# Shaping a minibinder against a Porphyromonas Rieske domain

The binder covers a patch of strands and loops on a Rieske domain-containing protein from Porphyromonas. This surface offers nonpolar valines and leucines, a few charged side chains, and a glycine- and proline-rich loop with backbone groups available for hydrogen bonding.

Target sequence: MRRWVSLFVLLFALFSCGEQGVELEVEHPLRRLPIALRVSLDHEGRVLLEPYSYMLYERPLYHGERLGYMGVVVVHGVGEQYAAYDLACPYCWPTEAAVVPSLNSAKGVVIAECAECHTVYDLALGLAHPVAGPGSYPLLEYRAYRRGSQLWIE

Starting binder, 89 residues: MEAILDAIAIVKDLVKELEELKKKGASKEELIKQINKMRRTAKELKKAVIEDLRKTVKDKKEAKRNIKMVREYFRLLDQFLIRELKAAA

The two are predicted to dock like this:
């Protein structure tokens, strides 16, 4: 005879660990790696001055640059907000699959699509959340700070 | 896919309008009115995208998954707009 009361006790024990719920609000399938990227908005990063523009950083260009798991996309979001995301698809992880950013010129929307699972992420509003496909986590986000004419990503 | 991209494009344009109002020095009341308009518009866009998914996605499990994702996307958007409303107040 199966005791359903024991199942309820196990469920209560799991819910008693409230830290899991709090951690899940901010926890991402990929652990943030230390990265270091600097972008000159006056020079190589001039394209980033336009809203909805983006730049791909798939390999280090300068000594000391670190680019996370699969590279970084840097996006000029709305409201003069810059955002930086790892190209690694969180749904496919730990299988290494990179998302491919693109601009839909007709709609003026920047998206990134994983070629493997076909999850589509919205980059236009700086949220990087899925809008189609099987994924449920946003792209891994790195901190982006503007310091004068430079953008620091870490 | 096309319905969600159309919705995102409309939201993007509305956010741009809000930023233009801020640059012009629009009053607190004017900003609040715009943000509330954006929140109403986002609710209507969400409904339209969900209805399109129910009509166009044949696999019921896939449709449910996509609808759940769209609800979460618009929930996060509304949280952003609430922050903008508080900042304007």
């Amino acid at each position: 005879m199966r005791r359903w009361v024991s199942l309820f006790v196990l469920l209560f024990a799991l819910f008693s660990c409230g830290e899991q719920g709090v951690e899940l609000e901010v926890e991402h399938p990929l652990r943030r790696l230390p990265i270091a990227l600097r972008v000159s908005l006056d020079h190589e990063g001039r394209v980033l001055l336009e809203p909805y523009s983006y730049m791909l950083y798939e390999r280090p260009l300068y000594h000391g640059e670190r680019l996370g798991y699969m590279g970084v996309v840097v996006v000029h979001g709305v409201g003069e907000q810059y955002a930086a995301y790892d190209l690694a698809c969180p749904y496919c992880w730990p299988t290494e699959a990179a998302v491919v950013p693109s601009l839909n010129s007709a709609k003026g929307v920047v998206i990134a699509e994983c070629a493997e699972c076909h999850t589509v992420y919205d980059l236009a509003l700086g949220l990087a959340h899925p809008v189609a496909g099987p994924g449920s986590y946003p792209l891994l986000e790195y901190r982006a700070y503007r310091r004068g004419s430079q953008l620091w990503i870490e | 896919m096309e319905a969600i991209l159309d919705a995102i494009a409309i939201v993007k344009d509305l956010v741009k309008e809000l930023e233009e109002l801020k640059k012009k020095g629009a009053s607190k009341e004017e900003l609040i009115k715009q943000i509330n308009k954006m929140r109403r518009t986002a609710k209507e866009l969400k409904k339209a995208v969900i209805e399109d998914l129910r009509k166009t996605v044949k696999d019921k499990k896939e449709a449910k998954r996509n609808i759940k994702m769209v609800r979460e996307y618009f929930r996060l958007l509304d949280q952003f707009l609430i922050r903008e409303l508080k900042a304007a107040a």

On the binder's first helix, Glu2 and Asp6 form salt bridges with target Lys107, while Ile4, Ile8 and Val11 cover the region around target Val109, Leu125 and Val131. The third helix lies along the target loop running from Leu127 to Gly135.

All structures and binding effects here are computational estimates that only experiments could confirm. Each variant is built from and compared with the incumbent, the best design up to that point.

## R65L

Replacing Arg65 in the binder's third helix with leucine is predicted to be harmful. The arginine only grazes target Gly133 and Pro134, yet the leucine variant cannot be placed reliably. Such faint contacts do not explain the loss, and the starting design stays.

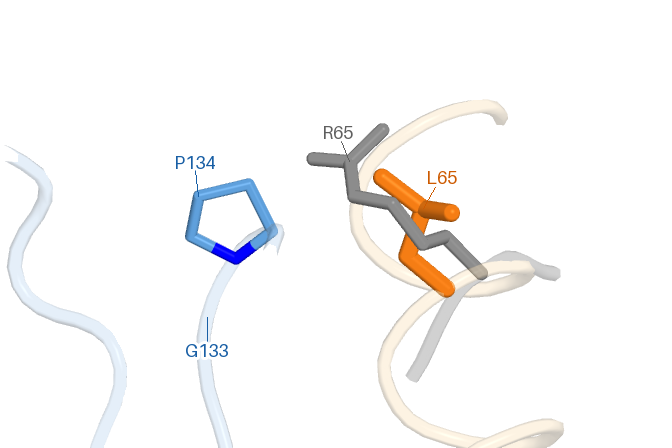
R65L overlaid on the earlier pose, with the old side chain gray, the new one orange, and target Gly133 and Pro134 blue. These views use one predicted model apiece and draw its polar contacts as dashes; the discussion ignores those that don't recur across predictions.

## M69H

Histidine in place of Met69, also in the third helix, ranks higher and is carried forward. Methionine rests against the target loop from Pro130 to Gly133. Histidine preserves most of that packing and adds hydrogen bonds to the backbone of Gly133 and Gly135, while binder Asn66 gains its own bond to Gly133. A polar side chain probably satisfies backbone groups that methionine merely covers.

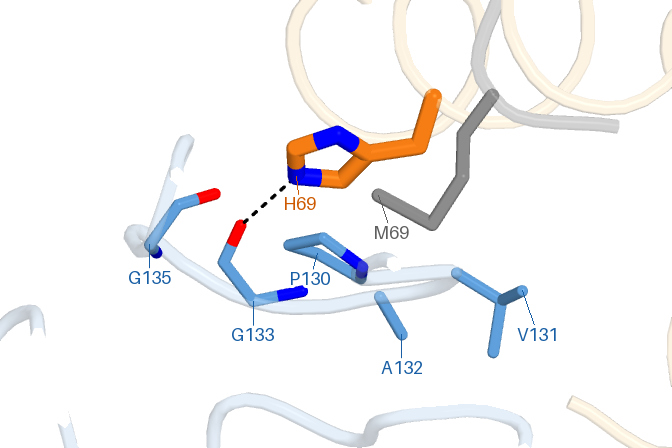
M69H beside target Pro130, Val131, Ala132, Gly133 and Gly135.

## F80K

Lysine at binder position 80 is predicted to be harmless but no better, so it is not kept. Phe80, late in the third helix, lies against target Trp4, whereas lysine meets Leu127. Binder Ile8 and Tyr73 also gain packing with target Leu125 and Leu127, respectively, without net benefit.

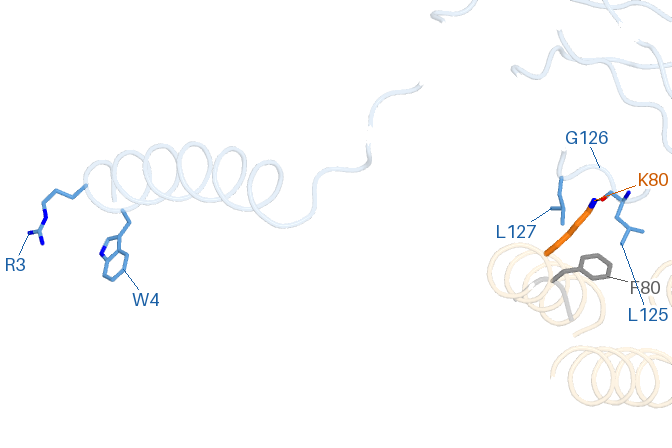
F80K with target Trp4, Leu125 and Leu127.

## E19D

Shortening binder Glu19 to aspartate leaves the ranking about level. This first-helix residue goes from resting on target Gly79 to hydrogen bonding with its backbone, and the binder shifts. The new bond brings no evident advantage, and Glu19 stays.

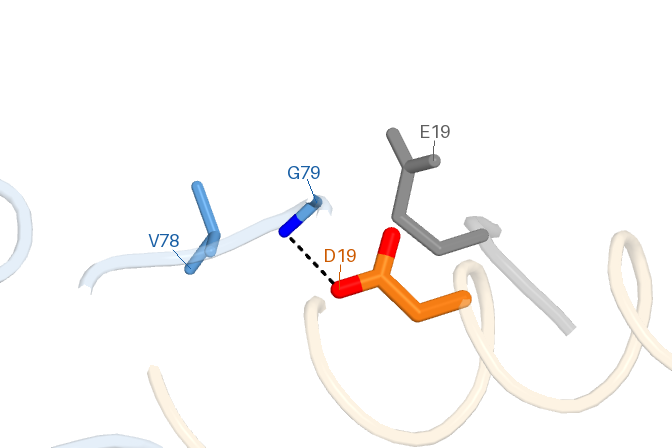
E19D near target Val78 and Gly79.

## K12A+L76A+Q79N

This combination ranks lower and is set aside. Binder Lys12 contacts target Tyr52 and Gly108, but alanine retains only Tyr52. Binder Leu76 covers target His129, whereas Ala76 just brushes Leu125. Binder position 79 has no lasting contact in either form.

The binder also moves, losing Glu2's salt bridge to target Lys107 and Glu19's contact with Gly79, although Phe80 reaches target Val78. Reduced packing is a plausible cause, but no single replacement can be blamed.

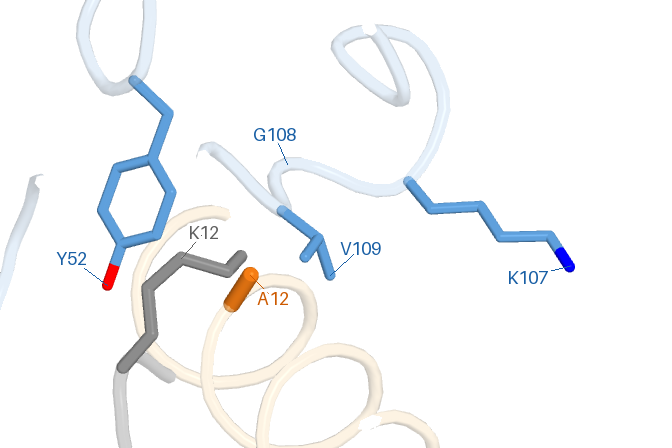
K12A with target Tyr52, Lys107, Gly108 and Val109.

## K16I+N66M+Y73I

Together, these replacements are predicted to be harmful, and none is kept. Binder Ile16 preserves lysine's contact with target Tyr52, and position 73 remains loosely engaged around target Asp122 and Val131. Met66, however, gives up asparagine's packing on target Ala132 and its bond to the Gly133 backbone. Binder His69 loses the same interactions as the pose changes. A looser hold on this loop may be responsible, though the effects cannot be separated.

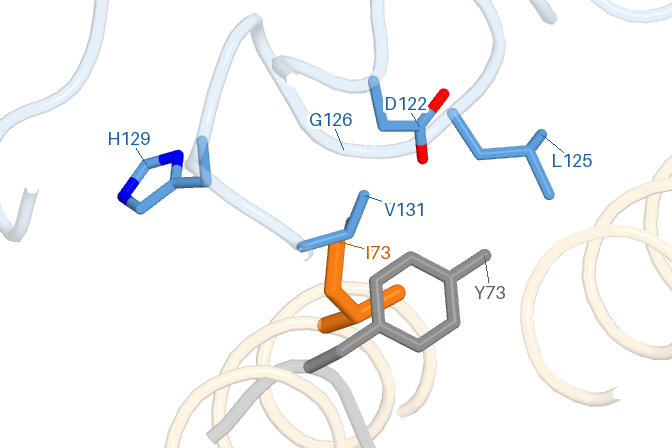
Y73I among target Asp122, Leu125, His129 and Val131.

## V15W

Tryptophan in place of binder Val15 ranks about the same, leaving the incumbent unchanged. Both side chains reach from the first helix to target Val78, and binder Phe80 picks up target Leu127. There seems to be room for a large ring here, but little reward.

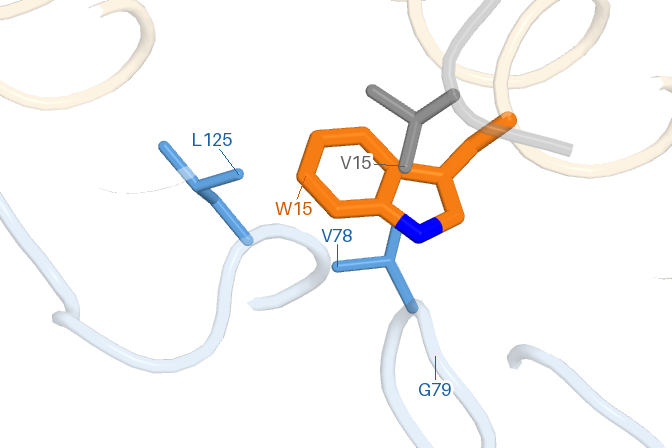
V15W beside target Val78, Gly79 and Leu125.

## N66Y

With tyrosine replacing binder Asn66, the variant ranks far lower and is dropped. Asparagine sits against target Ala132 and bonds to the Gly133 backbone, while the variant has no dependable binding arrangement. The ring is probably unable to reproduce the close polar fit of a small amide.

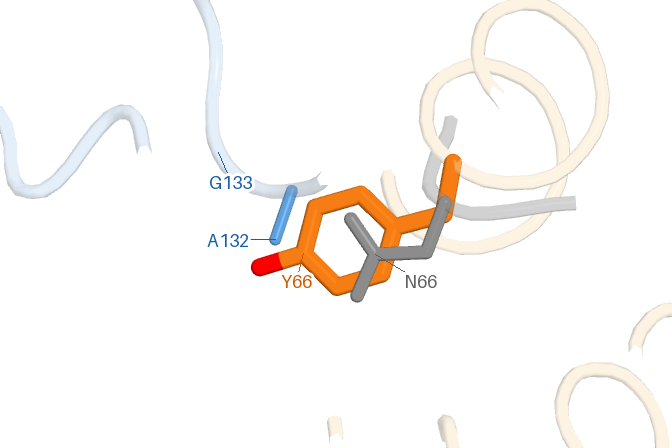
N66Y with target Ala132 and Gly133.

## F80L

Leucine for binder Phe80 is predicted to be harmless, with no gain that would displace the incumbent. Like lysine, it trades target Trp4 for Leu127, and binder Glu19 also leaves target Gly79. The aromatic contact with Trp4 appears dispensable.

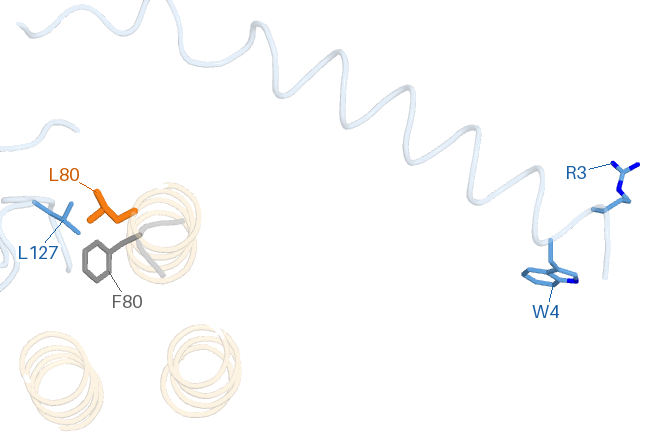
F80L near target Arg3, Trp4 and Leu127.

## N66I

Isoleucine at binder position 66 is predicted to be very harmful, so asparagine stays. No trustworthy pose emerges. Isoleucine is much smaller than tyrosine, so ring bulk cannot be the whole problem at this position. Its branched, nonpolar side chain cannot hydrogen bond to target Gly133, which suggests that this interaction matters.

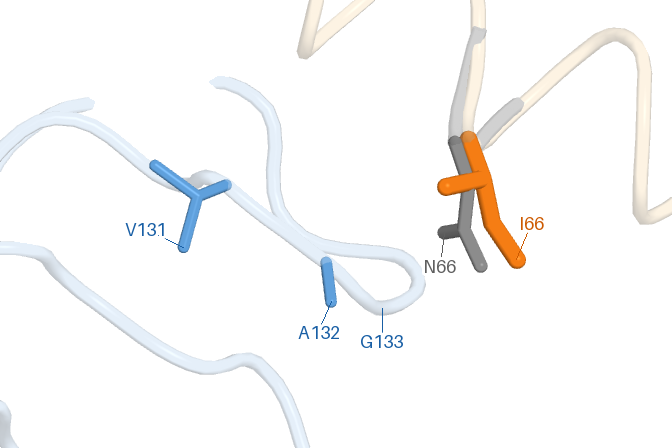
N66I overlaid on the earlier pose, beside target Val131, Ala132 and Gly133.

## L5Q

Changing binder Leu5 to glutamine ranks lower and is not retained. Leucine, in the first helix, leans on target Lys107, while glutamine only skims Asn104, Lys107, Val109 and Ile111. Lysine has a long hydrocarbon stem beneath its charge, which probably suits a nonpolar neighbor better than an amide.

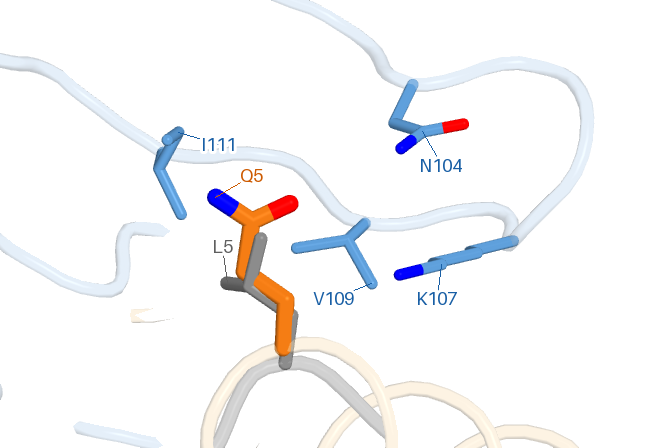
L5Q among target Asn104, Lys107, Val109 and Ile111.

## E19S+N66Q+F80I

The incumbent holds, as this variant ranks lower. In a shifted pose, binder Ser19 loses target Gly79, Gln66 loses Ala132 and Gly133, and Ile80 exchanges Trp4 for Leu127. Glutamine carries asparagine's amide on a longer arm, so its missing bond hints that reach matters too. The accompanying replacements leave that inference uncertain.

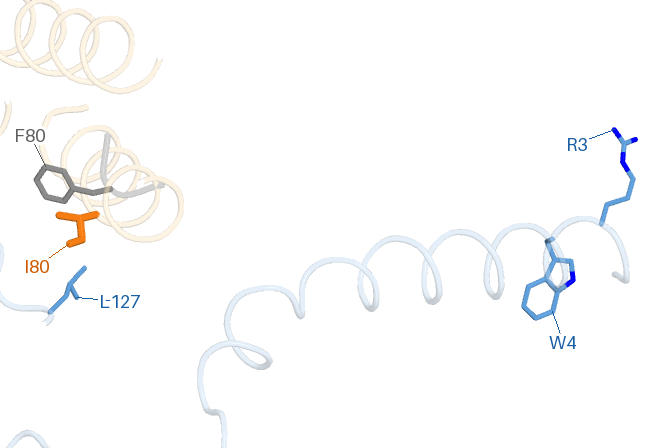
F80I with target Arg3, Trp4 and Leu127.

## I8Q

Glutamine in place of binder Ile8 is predicted to be strongly harmful and is rejected. Isoleucine fits against target Val109 and Asp122, both in strands, and the variant finds no convincing placement. The likely cost is lost nonpolar packing, along with an amide that needs hydrogen-bond partners if it is to be buried.

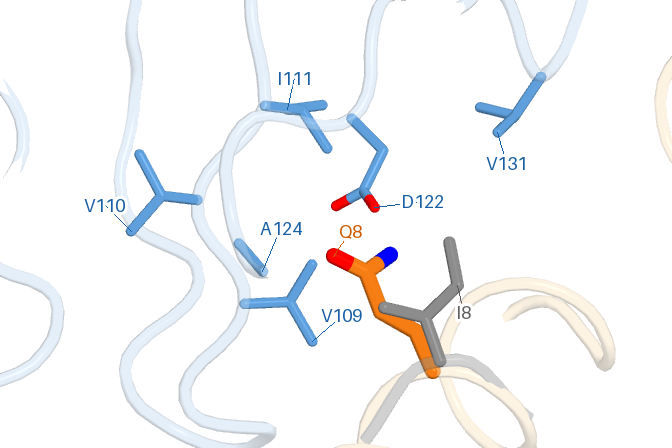
I8Q overlaid on the earlier pose, near target Val109, Ile111, Asp122 and Val131.

## H69Y

A tyrosine at binder position 69 ranks far lower, so histidine remains. His69 nestles against target Pro130, Val131 and Ala132 while bonding to the loop backbone. The variant's pose is too uncertain to interpret, but a longer ring would plausibly carry its polar group beyond those backbone partners.

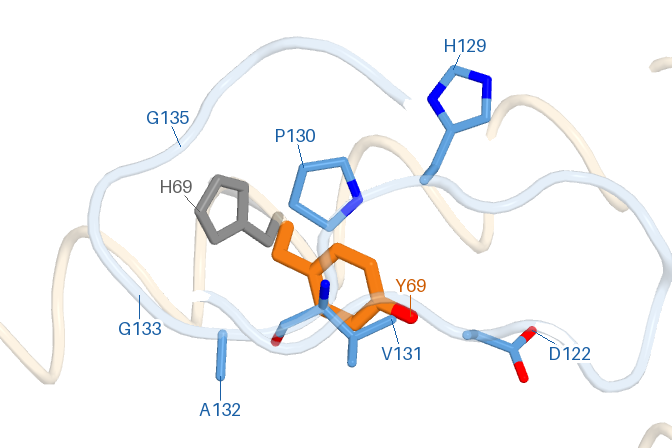
H69Y overlaid on the earlier pose, with target Pro130, Val131, Ala132, Gly133 and Gly135.

## Y73F

Removing the hydroxyl from binder Tyr73 is predicted to be helpful, and Phe73 joins His69 in the incumbent. Tyrosine hydrogen bonds to target Asp122 in the starting design, but after M69H it only brushes Asp122, Leu125 and Val131. Phenylalanine makes similarly light contact with Asp122, Gly126 and Val131, so the contacts say little about the gain. It may avoid the cost of burying an unpaired hydroxyl.

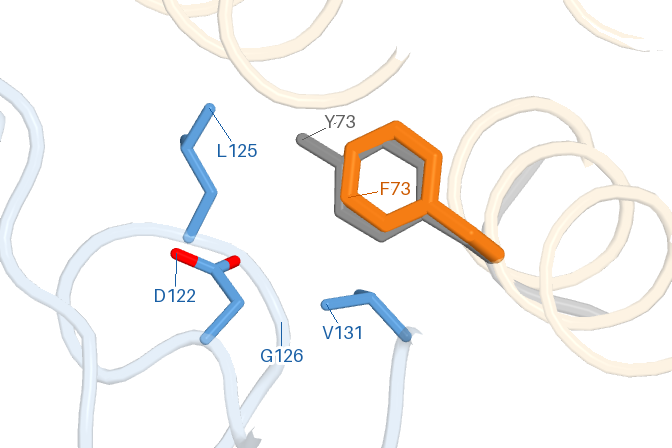
Y73F beside target Asp122, Leu125, Gly126 and Val131.

## H69F

Phenylalanine for binder His69 ranks far lower and is discarded. Its ring cannot make histidine's hydrogen bonds to target Gly133 and Gly135, and no reliable complex is modelled. Read alongside tyrosine, this suggests that the loop favors a compact polar partner over a larger aromatic one.

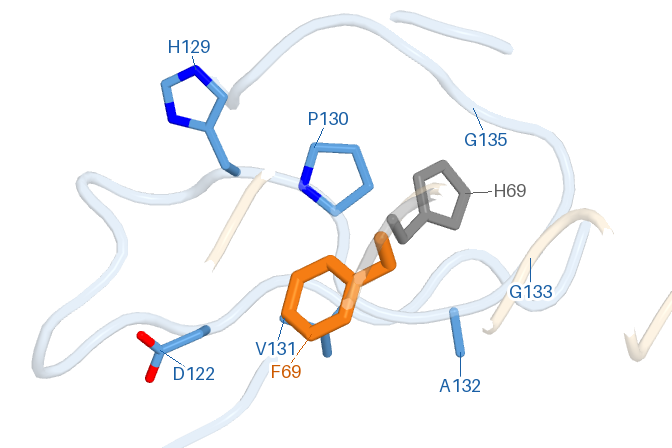
H69F overlaid on the earlier pose, near target His129, Pro130, Gly133 and Gly135.

## V15Y+R65H+H69N

This trio ranks higher and becomes the incumbent. Binder Tyr15 keeps valine's contact with target Val78. Where Arg65 simply rests on target Pro134, His65 also hydrogen bonds to the backbone of Gly133, Pro134 and Gly135. Binder Asn69 covers less than histidine, retaining Pro130 and the bond to Gly135.

The binder resettles, bringing Ile8, Glu72 and Phe73 against target Leu125, His129 and Asp122, respectively, while Asn66 leaves Ala132. Positions 65 and 69 appear to share the bonding to the loop, but the credit belongs to the combination.

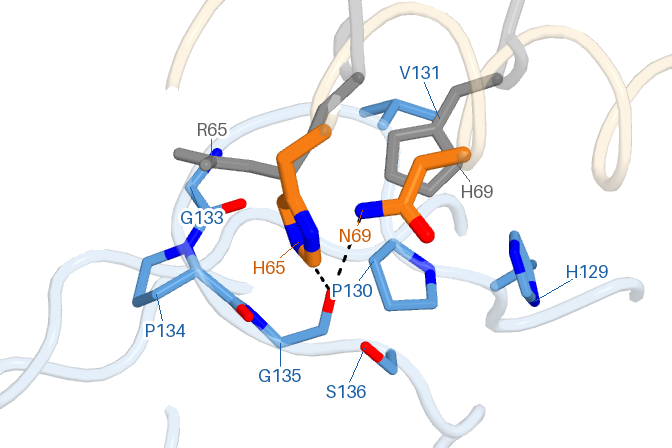
H69N and R65H along target His129, Pro130, Gly133, Pro134 and Gly135.

## F80K

On this incumbent, lysine at binder position 80 is predicted to be helpful and is kept. Phe80 now only grazes target Val78, Gln81 and Leu125, whereas lysine hydrogen bonds to Gln81. Binder Leu77 gains target Leu125, and Ile8 loses Asp122. The same replacement is neutral in the earlier setting, so the intervening shift in pose probably brings a polar partner within reach.

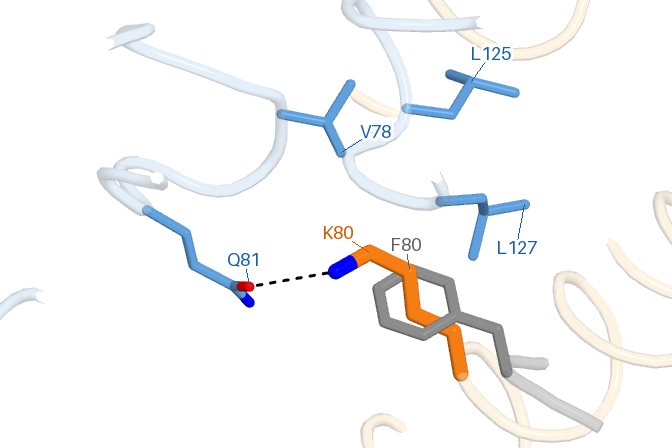
F80K with target Val78, Gln81, Leu125 and Leu127.

## The final design

The best design carries V15Y+R65H+M69N+Y73F+F80K relative to the start. It ranks far higher than the starting binder, and its interface is predicted with confidence.

Final sequence: MEAILDAIAIVKDLYKELEELKKKGASKEELIKQINKMRRTAKELKKAVIEDLRKTVKDKKEAKHNIKNVREFFRLLDQKLIRELKAAA

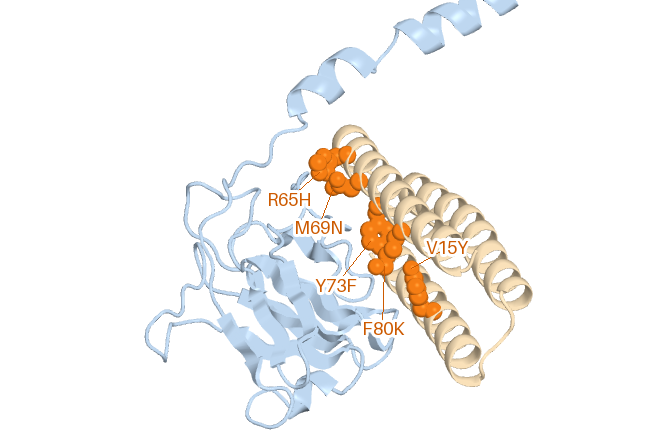
The final complex, with the target pale blue, the binder pale orange, and side chains that differ from the start as orange spheres.

## What this target wants from a binder

On the binder's first helix, the predictions favor nonpolar side chains at positions 5 and 8, with leucine against target Lys107 and isoleucine against Val109 and Leu125. Glutamine is disfavored at both, especially at 8. Binder Glu2 and Asp6 complement the charge of Lys107, although no variant tests them. Positions 15 and 19 look more tolerant.

On the third helix, the predictions favor compact polar side chains facing the target backbone from Gly133 to Gly135: histidine at 65 combined with asparagine at 69, or histidine at 69, with asparagine retained at 66. They argue against leucine at 65, tyrosine or isoleucine at 66, and tyrosine or phenylalanine at 69.

Farther along, the modelled interface is largely nonpolar, with binder Phe73, Leu76 and Leu77 covering target Leu125, Leu127, His129 and Val131, and phenylalanine preferred to tyrosine at 73. Lysine at binder position 80 is favored in the pose where it reaches target Gln81, so a neutral replacement can be worth revisiting once the binder has moved.